The target was barstar (barnase inhibitor) from Streptacidiphilus, possibly a single domain of the protein.

Target sequence: MSEYSSPDGDTDEAAGVAAAPVRLYRELAAHTFVTLYWRPEVFDRTVERLRAHRFAVVEVNASGWATAEAMHEDLATALDFPDYYGRNLDALNDCLRDVVAGAYGIPADATGFALAFTHYDRFARACPREAQVVLDILADHGRHAAVIGQRVLCLVQSDDPDITFEPVGSMGVAWNPAEWLDARRRA

The starting design was a 69-residue minibinder: GIDEAVEKAMEGFKYAFKQGYIRKDRLDLLVEVLAEYAFEEFMPDGTPEDYQEFFRRFSKEAKEYYAAN

In silico complex, binder last:
């Protein structure tokens, strides 16, 4: 049996499993609750790690978001928003509160929630105001969740290595630390 | 080697500092996180003993840089 496993001396691994969602969350939220990724492999690895620790990770492809309406449609579908969803940013905020509270969209027993966007730079180019406000909303939910012991993250993959956003609350929208190490992105 | 890994990790740290990503109250955690990413990236075959030496050197340099700037 190799439960990887045959890692003899797997006492640390068992203890790590019990504490691992907290440690991974602390790692990923060390700077902000909304984090940028350039390289798809860094993004994908992060998603895999979150899922391995039983986070509910909802991936949504933003490449088709030429309008805010397209974004609202995709989020409503991906997160099972109710039929009365008003398709505006206030409604988005309210429905995300319900998702985080376990009303719909993710398993109630998930150890945390991560909303993960791919190709978000296309949405930001098409709808810069809406793209900023969506991240503001997610950061706010991340902050509130932390206060009550819940774990909410937003992962933002961008094909544009130079994309920037205004601060979300008191913190900038930072690149994942792995992206700090890549000179190609920094140049 | 360890010298190159420390150099690359410090490049990333200085970048993050210039960008305003380094908060004083999160400095220890961010150094630990960046060290783990840098060691995996630049010393994938390193031993645990290599990591301990790398971390001690990187952590010292990063914190000295932060305090001086």
């Amino acid at each position: 049996m190799s439960e990887y496993s045959s890692p003899d001396g797997d006492t640390d691994e068992a203890a790590g499993v019990a504490a691992a969602p907290v440690r991974l969350y602390r790692e990923l939220a060390a700077h902000t609750f909304v984090t940028l990724y350039w390289r798809p492999e860094v993004f994908d690895r992060t998603v895999e790690r979150l899922r391995a620790h039983r986070f509910a990770v909802v991936e949504v492809n933003a490449s088709g978001w030429a309008t805010a309406e397209a974004m609202h449609e995709d989020l409503a579908t991906a997160l099972d928003f109710p039929d009365y969803y008003g398709r505006n940013l206030d409604a988005l905020n309210d429905c995300l509160r319900d998702v985080v509270a376990g009303a719909y969209g993710i398993p109630a027993d998930a150890t945390g929630f991560a909303l993960a966007f791919t190709h978000y730079d296309r949405f930001a180019r098409a709808c810069p105001r809406e793209a900023q406000v969506v991240l503001d909303i997610l950061a706010d939910h991340g902050r509130h969740a932390a206060v009550i012991g819940q774990r909410v993250l937003c992962l933002v993959q961008s094909d544009d290595p130079d994309i920037t956003f205004e601060p979300v609350g008191s913190m900038g929208v930072a690149w994942n630390p792995a992206e700090w190490l890549d000179a190609r992105r920094r140049a | 080697g360890i010298d190159e890994a420390v150099e690359k990790a410090m490049e990333g740290f200085k970048y993050a500092f210039k960008q305003g990503y380094i908060r004083k109250d999160r400095l220890d955690l961010l150094v630990e996180v960046l060290a783990e990413y840098a060691f995996e990236e630049f010393m994938p075959d390193g031993t645990p003993e290599d990591y301990q030496e790398f971390f001690r050197r990187f952590s010292k340099e990063a914190k000295e840089y932060y305090a001086a700037n």

The site comprised helical target residues, including R23, E27, A30, R45, P177, W180, L181 and R186, together with loops at H31 and M171 to N176. All structures and effects on binding described here were computed, and none was measured. Each step altered the binder of the moment that was predicted to be best, called the incumbent.

## Step 1: Four positions around the loop

Y21R, R23K, L29I and V33A greatly reduced predicted binding. Binder Y21, in the loop between helices 1 and 2, had lain against target H31, A174, W175 and W180, with a backbone hydrogen bond to H31. Arginine kept only W180. Binder K23 lost target M171, the smaller A33 lost target P177, and the pose shifted. The starting design remained the incumbent.

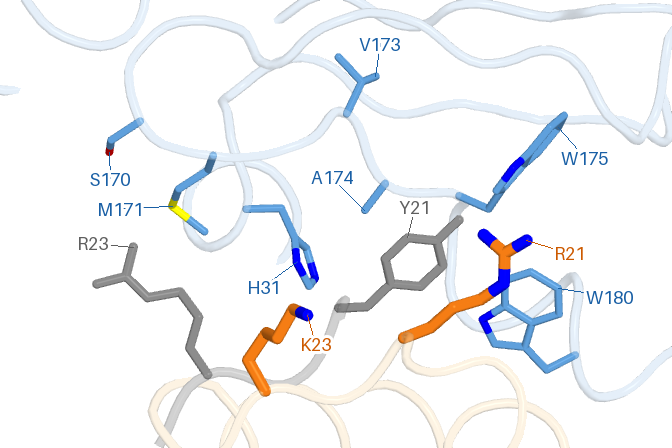
Y21R and R23K near target H31, M171 and W180, with old side chains gray, new ones orange and target residues blue. Dashes in these pictures mark polar contacts in a single prediction; some don't hold up in repeat predictions, and the text doesn't count them.

## Step 2: Charges in helix 2

R26Q and E41K were expected to help, and both were carried forward. Binder position 26 traded hydrogen bonds to the backbone of target A29 and A30 for packing on A30. Position 41 gave up a salt bridge with target R39 and rested on target L181. Binder L30 also reached target W180, and binder Y37 gained a hydrogen bond to target R49. These gains may have outweighed the losses, although neither replacement was tested alone.

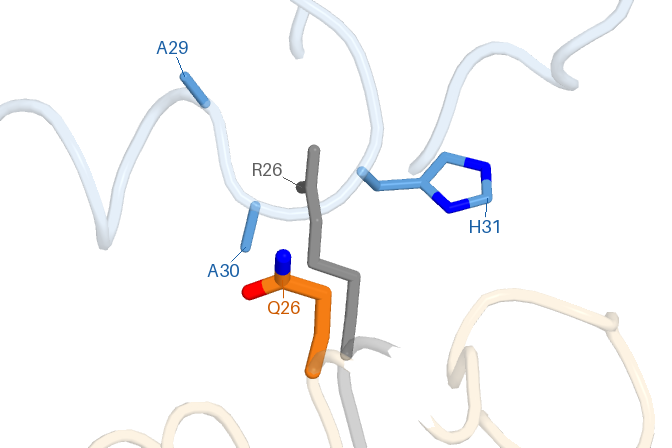
R26Q beside target A29, A30 and H31.

## Step 3: Positions 24 and 29

K24P and L29F left predicted binding essentially unchanged and were not adopted. Binder position 24 had no steady target contact as either residue. At position 29, leucine had touched target R23 and R26, whereas phenylalanine touched target R26 and E27. Small gains and losses elsewhere apparently balanced.

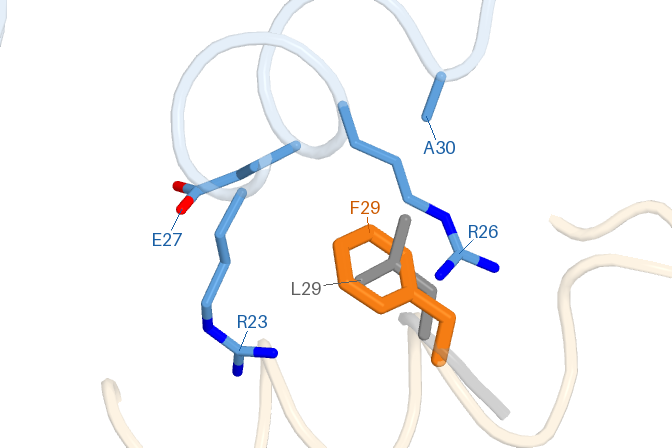
L29F beside target R23, R26 and E27.

## Step 4: Positions 23 and 33

With R23T and V33I, the design was far less likely to bind, by the model. Binder R23 had packed on target M171, and V33 on target E27 and P177. Threonine might have been too short or isoleucine too bulky, but no reliable pose emerged to show which.

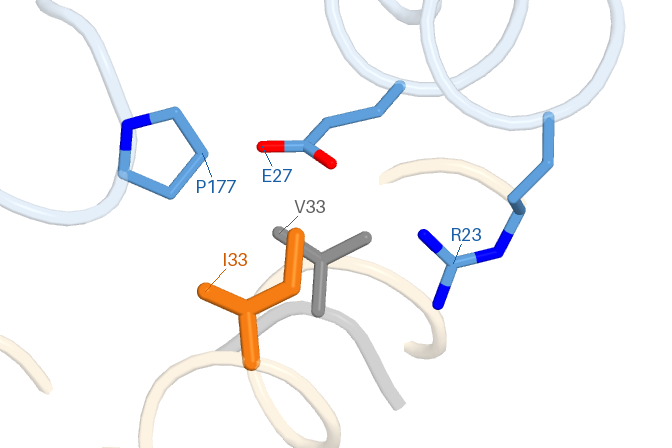
V33I laid onto the incumbent's pose, near target E27 and P177.

## Step 5: The loop and two leucines

Y21D, R23M, L29Y and L34V were computed to be highly unfavorable, and the binder could not be placed with confidence. Binder Y21 and L34 had both covered target W180, with L34 also touching target P177 and L181. A small acid and a shorter valine would plausibly cover this nonpolar surface poorly.

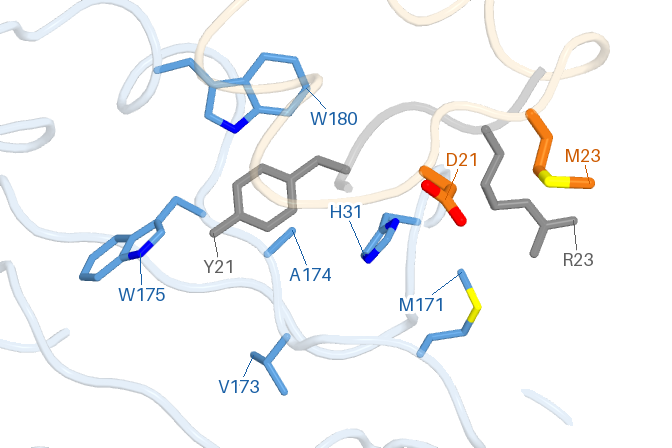
Y21D and R23M laid onto the incumbent's pose, near target H31, M171 and W180.

## Step 6: Two aromatic replacements

Predicted binding fell sharply with Y21F and V33W. The first merely removed a hydroxyl, while the second put a large ring where valine had fitted against target E27 and P177. Crowding was a reasonable suspicion, but the pose was too uncertain to confirm it.

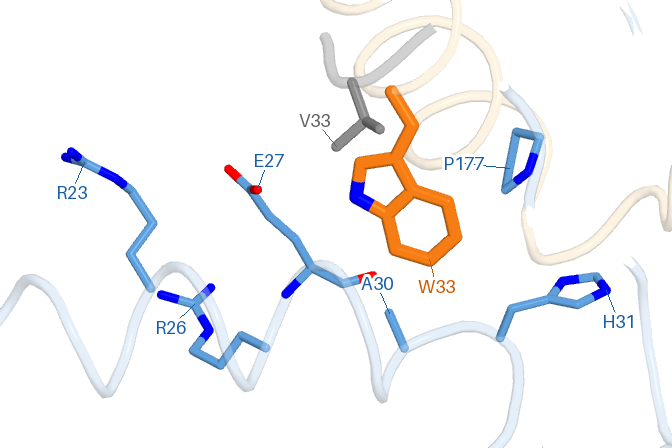
V33W near target E27, A30 and P177.

## Step 7: Replacements in both helices

A16T, L29F, L30E and K41R were predicted to be very harmful. Binder T16 only grazed target W180, and E30 exchanged packing on target A30 and W180 for a hydrogen bond to target H31. Binder L34 also lost W180, while R41 left target L181 and approached the like-charged target R39. Poorer coverage of the tryptophan probably contributed.

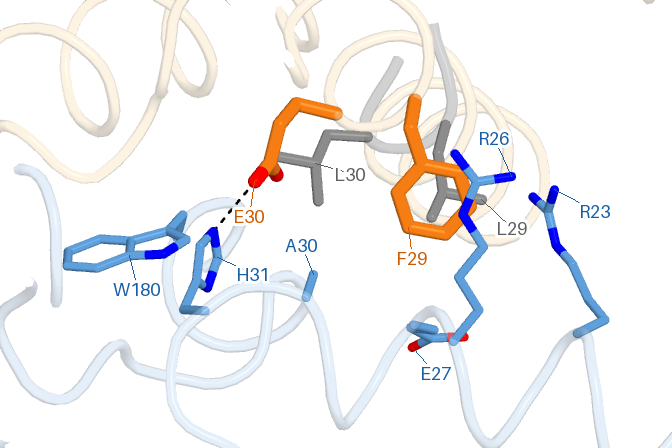
L29F and L30E near target E27, H31 and W180.

## Step 8: Helix 1 and the loop

E11M, Y15D, Y21F and R23M were expected to hurt considerably. Binder F21 and M23 retained their predecessors' contacts, which directed suspicion toward helix 1. There, M11 lost the salt bridge with target R186. Binder Y15 had packed on target W180, R185 and R186 and hydrogen-bonded to R185, but aspartate touched only R186.

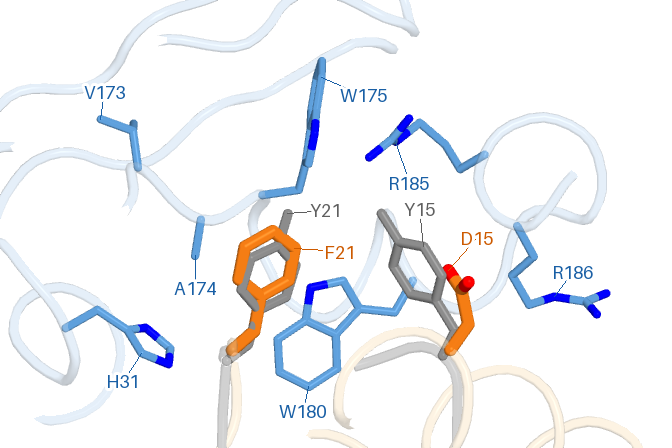
Y21F and Y15D near target W180, R185 and R186.

## Step 9: Positions 9, 29, 32 and 40

A9Y, L29I, E32Y and E40Q greatly reduced predicted binding and left no dependable pose. Binder E32 and E40 had formed salt bridges with target R23 and R45, respectively, which neutral side chains could not preserve. Tyrosine also added bulk where binder A9 had just brushed target L181. Either change could have mattered.

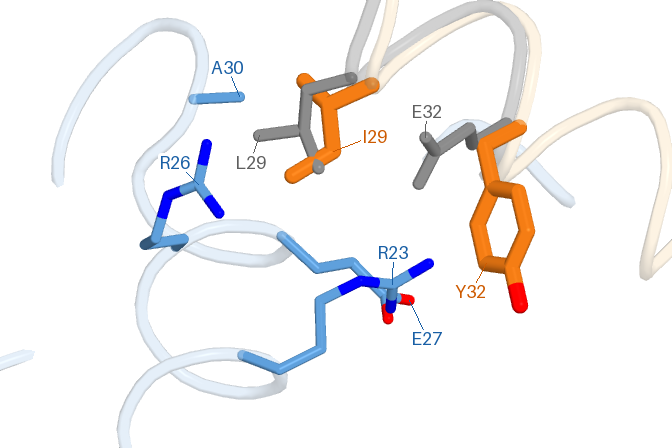
L29I and E32Y laid onto the incumbent's pose, near target R23, R26 and E27.

## Step 10: Along helix 2

K24P, L29F, L30M and Y37H improved predicted binding and together formed the new incumbent. Binder F29 lay across target R23, R26 and E27, and M30 kept target W180 while releasing A30. Binder H37 preserved the hydrogen bond to target E27 and packing on A178, but lost target R49 and P177. Because the first two replacements had been neutral in step 3, M30 or H37 may have supplied the benefit, though the contacts did not explain it.

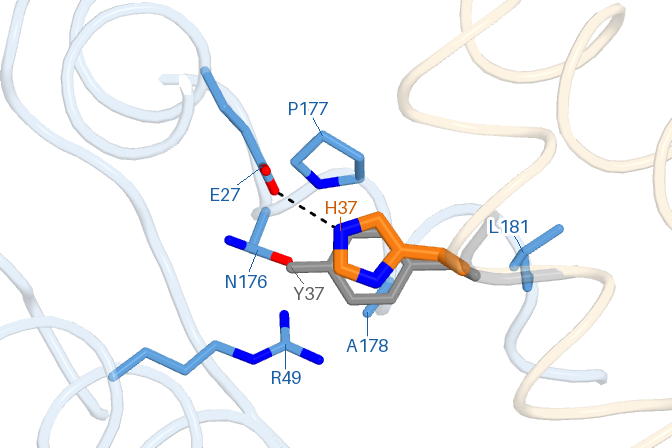
Y37H near target E27, R49 and A178.

## Step 11: Two phenylalanines

Y21F and H37F were computed to be strongly unfavorable. Binder F37 packed on target E27, P177 and A178, but could not donate the hydrogen bond to E27 that tyrosine and histidine had both supplied. Binder F21 kept its backbone hydrogen bond to target H31 while shifting its packing from H31 to W175. Leaving the target acid without its partner was a plausible cost, although Y21F could not be excluded.

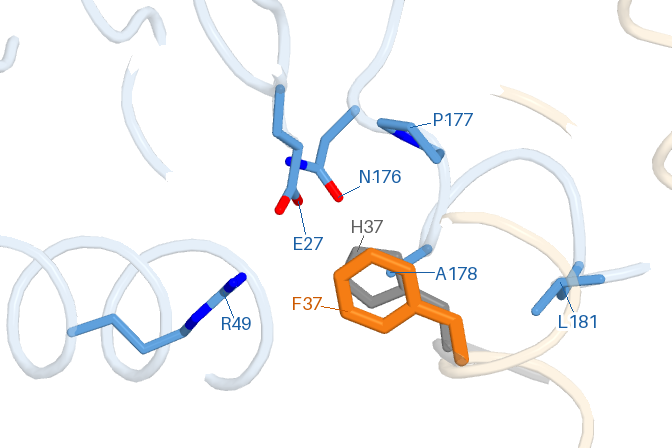
H37F near target E27, P177 and A178.

## Step 12: Positions 30 and 42

M30Y and F42L made binding much less likely, by the model. Binder Y30 retained target W180 and added packing and a hydrogen bond with target H31, but the smaller L42 lost target L181. Binder Y15 also left target R185, and binder R23 left target M171. The added contacts evidently did not compensate.

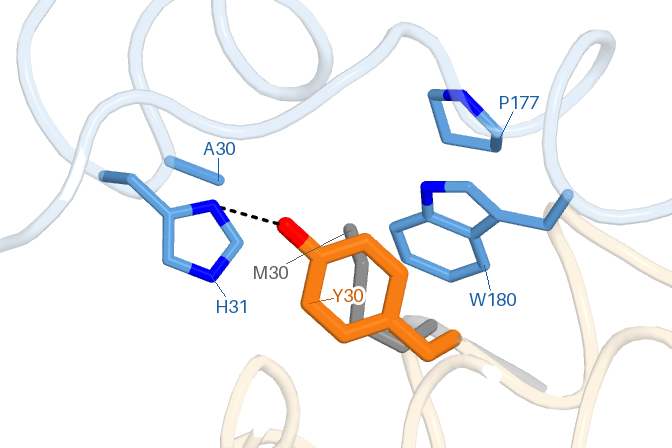
M30Y near target H31 and W180.

## Step 13: Position 30 and three glutamates

M30F, E32K, E36Q and E40R were expected to hurt badly. Binder E32 and E36 had paired with target R23, and E40 with target R45. These salt bridges vanished, and binder K32 and R40 now faced like charges. Repulsion probably outweighed the broader packing of F30 on target A30, H31 and W180.

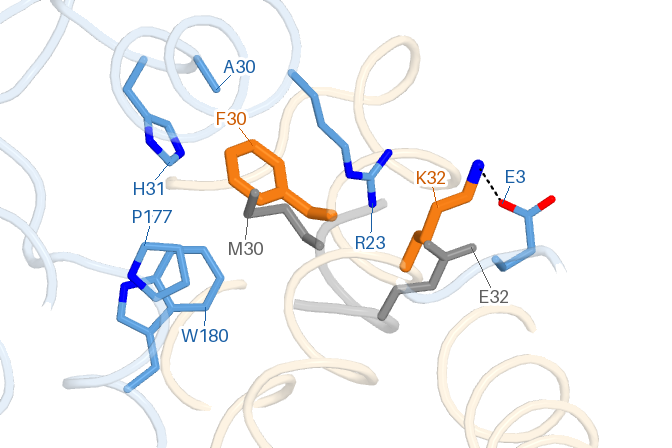
M30F and E32K near target R23, H31 and W180.

## Step 14: Positions 23, 33, 36 and 42

R23Y, V33E, E36Y and F42V were predicted to be severely harmful, with no credible pose. An acid replaced the valine beside the acidic target E27, binder position 36 lost the charge that paired with target R23, and position 42 shrank beside target L181. Each was a possible cause.

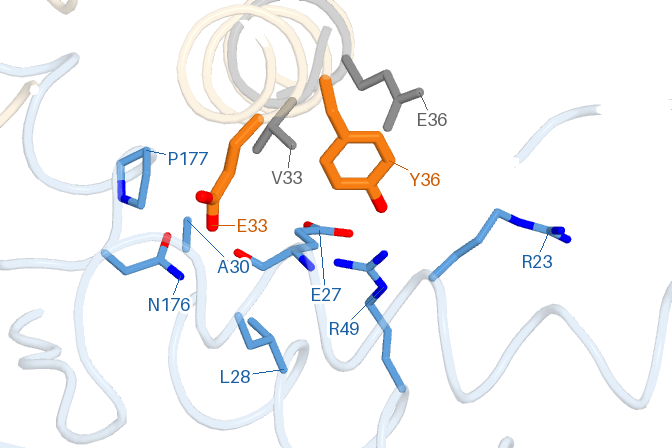
V33E and E36Y near target R23, E27 and P177.

## Step 15: Positions 15, 23, 29 and 36

Y15W, R23F, F29L and E36R greatly reduced predicted binding. Binder W15 still covered target W180 and R185 and added R186, but the pose shifted. Binder F23 moved from target M171 to G172, L29 touched only target A30, and R36 lost the salt bridge with target R23. Weaker anchoring of helix 2 may have been responsible.

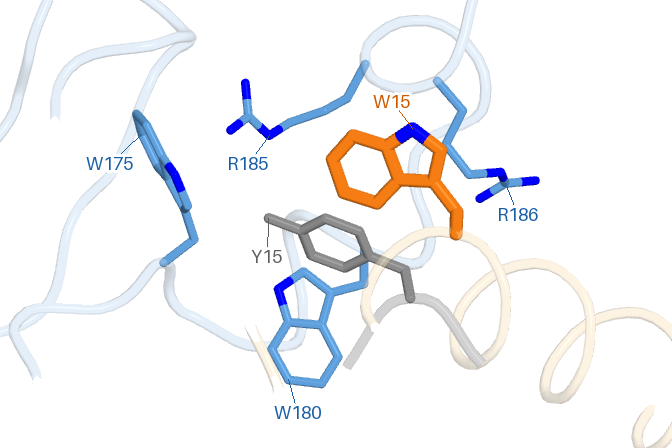
Y15W near target W180, R185 and R186.

## The resulting design

The best design overall came from step 10 and carried K24P, R26Q, L29F, L30M, Y37H and E41K. Its predicted binding was greatly improved over the start, and its interface was modelled with confidence.

Final sequence: GIDEAVEKAMEGFKYAFKQGYIRPDQLDFMVEVLAEHAFEKFMPDGTPEDYQEFFRRFSKEAKEYYAAN

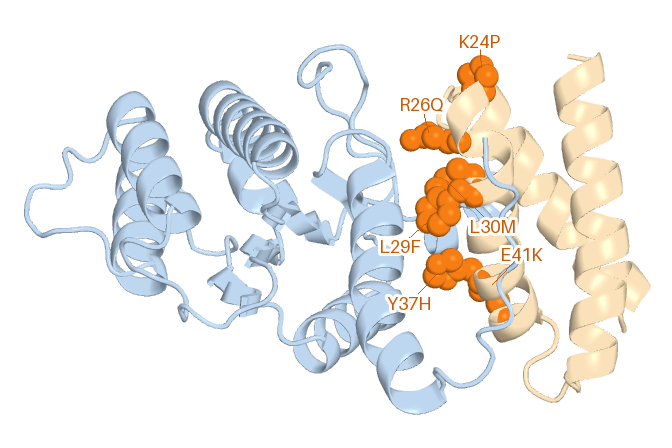
The final complex, with the target pale blue, the binder pale orange and side chains differing from the start as orange spheres.

Since replacements always came in groups, individual preferences remained inferences. The predictions favored covering target W180 with aromatic binder residues at 15 and 21, alanine at 16, methionine or leucine at 30, and leucine at 34, with F42 against target L181. Near target E27, they favored a compact valine at binder position 33 and a hydrogen-bond donor at 37. Binder R23 against target M171 persisted in every incumbent.

Around this core, the predictions favored binder glutamates at 11, 32, 36 and 40, facing target R186, R23 and R45, although the salt bridge from position 41 was dispensable. They argued against removing or reversing those retained charges, shrinking the residues that covered target W180 and L181, and placing polar or aromatic side chains at binder position 30.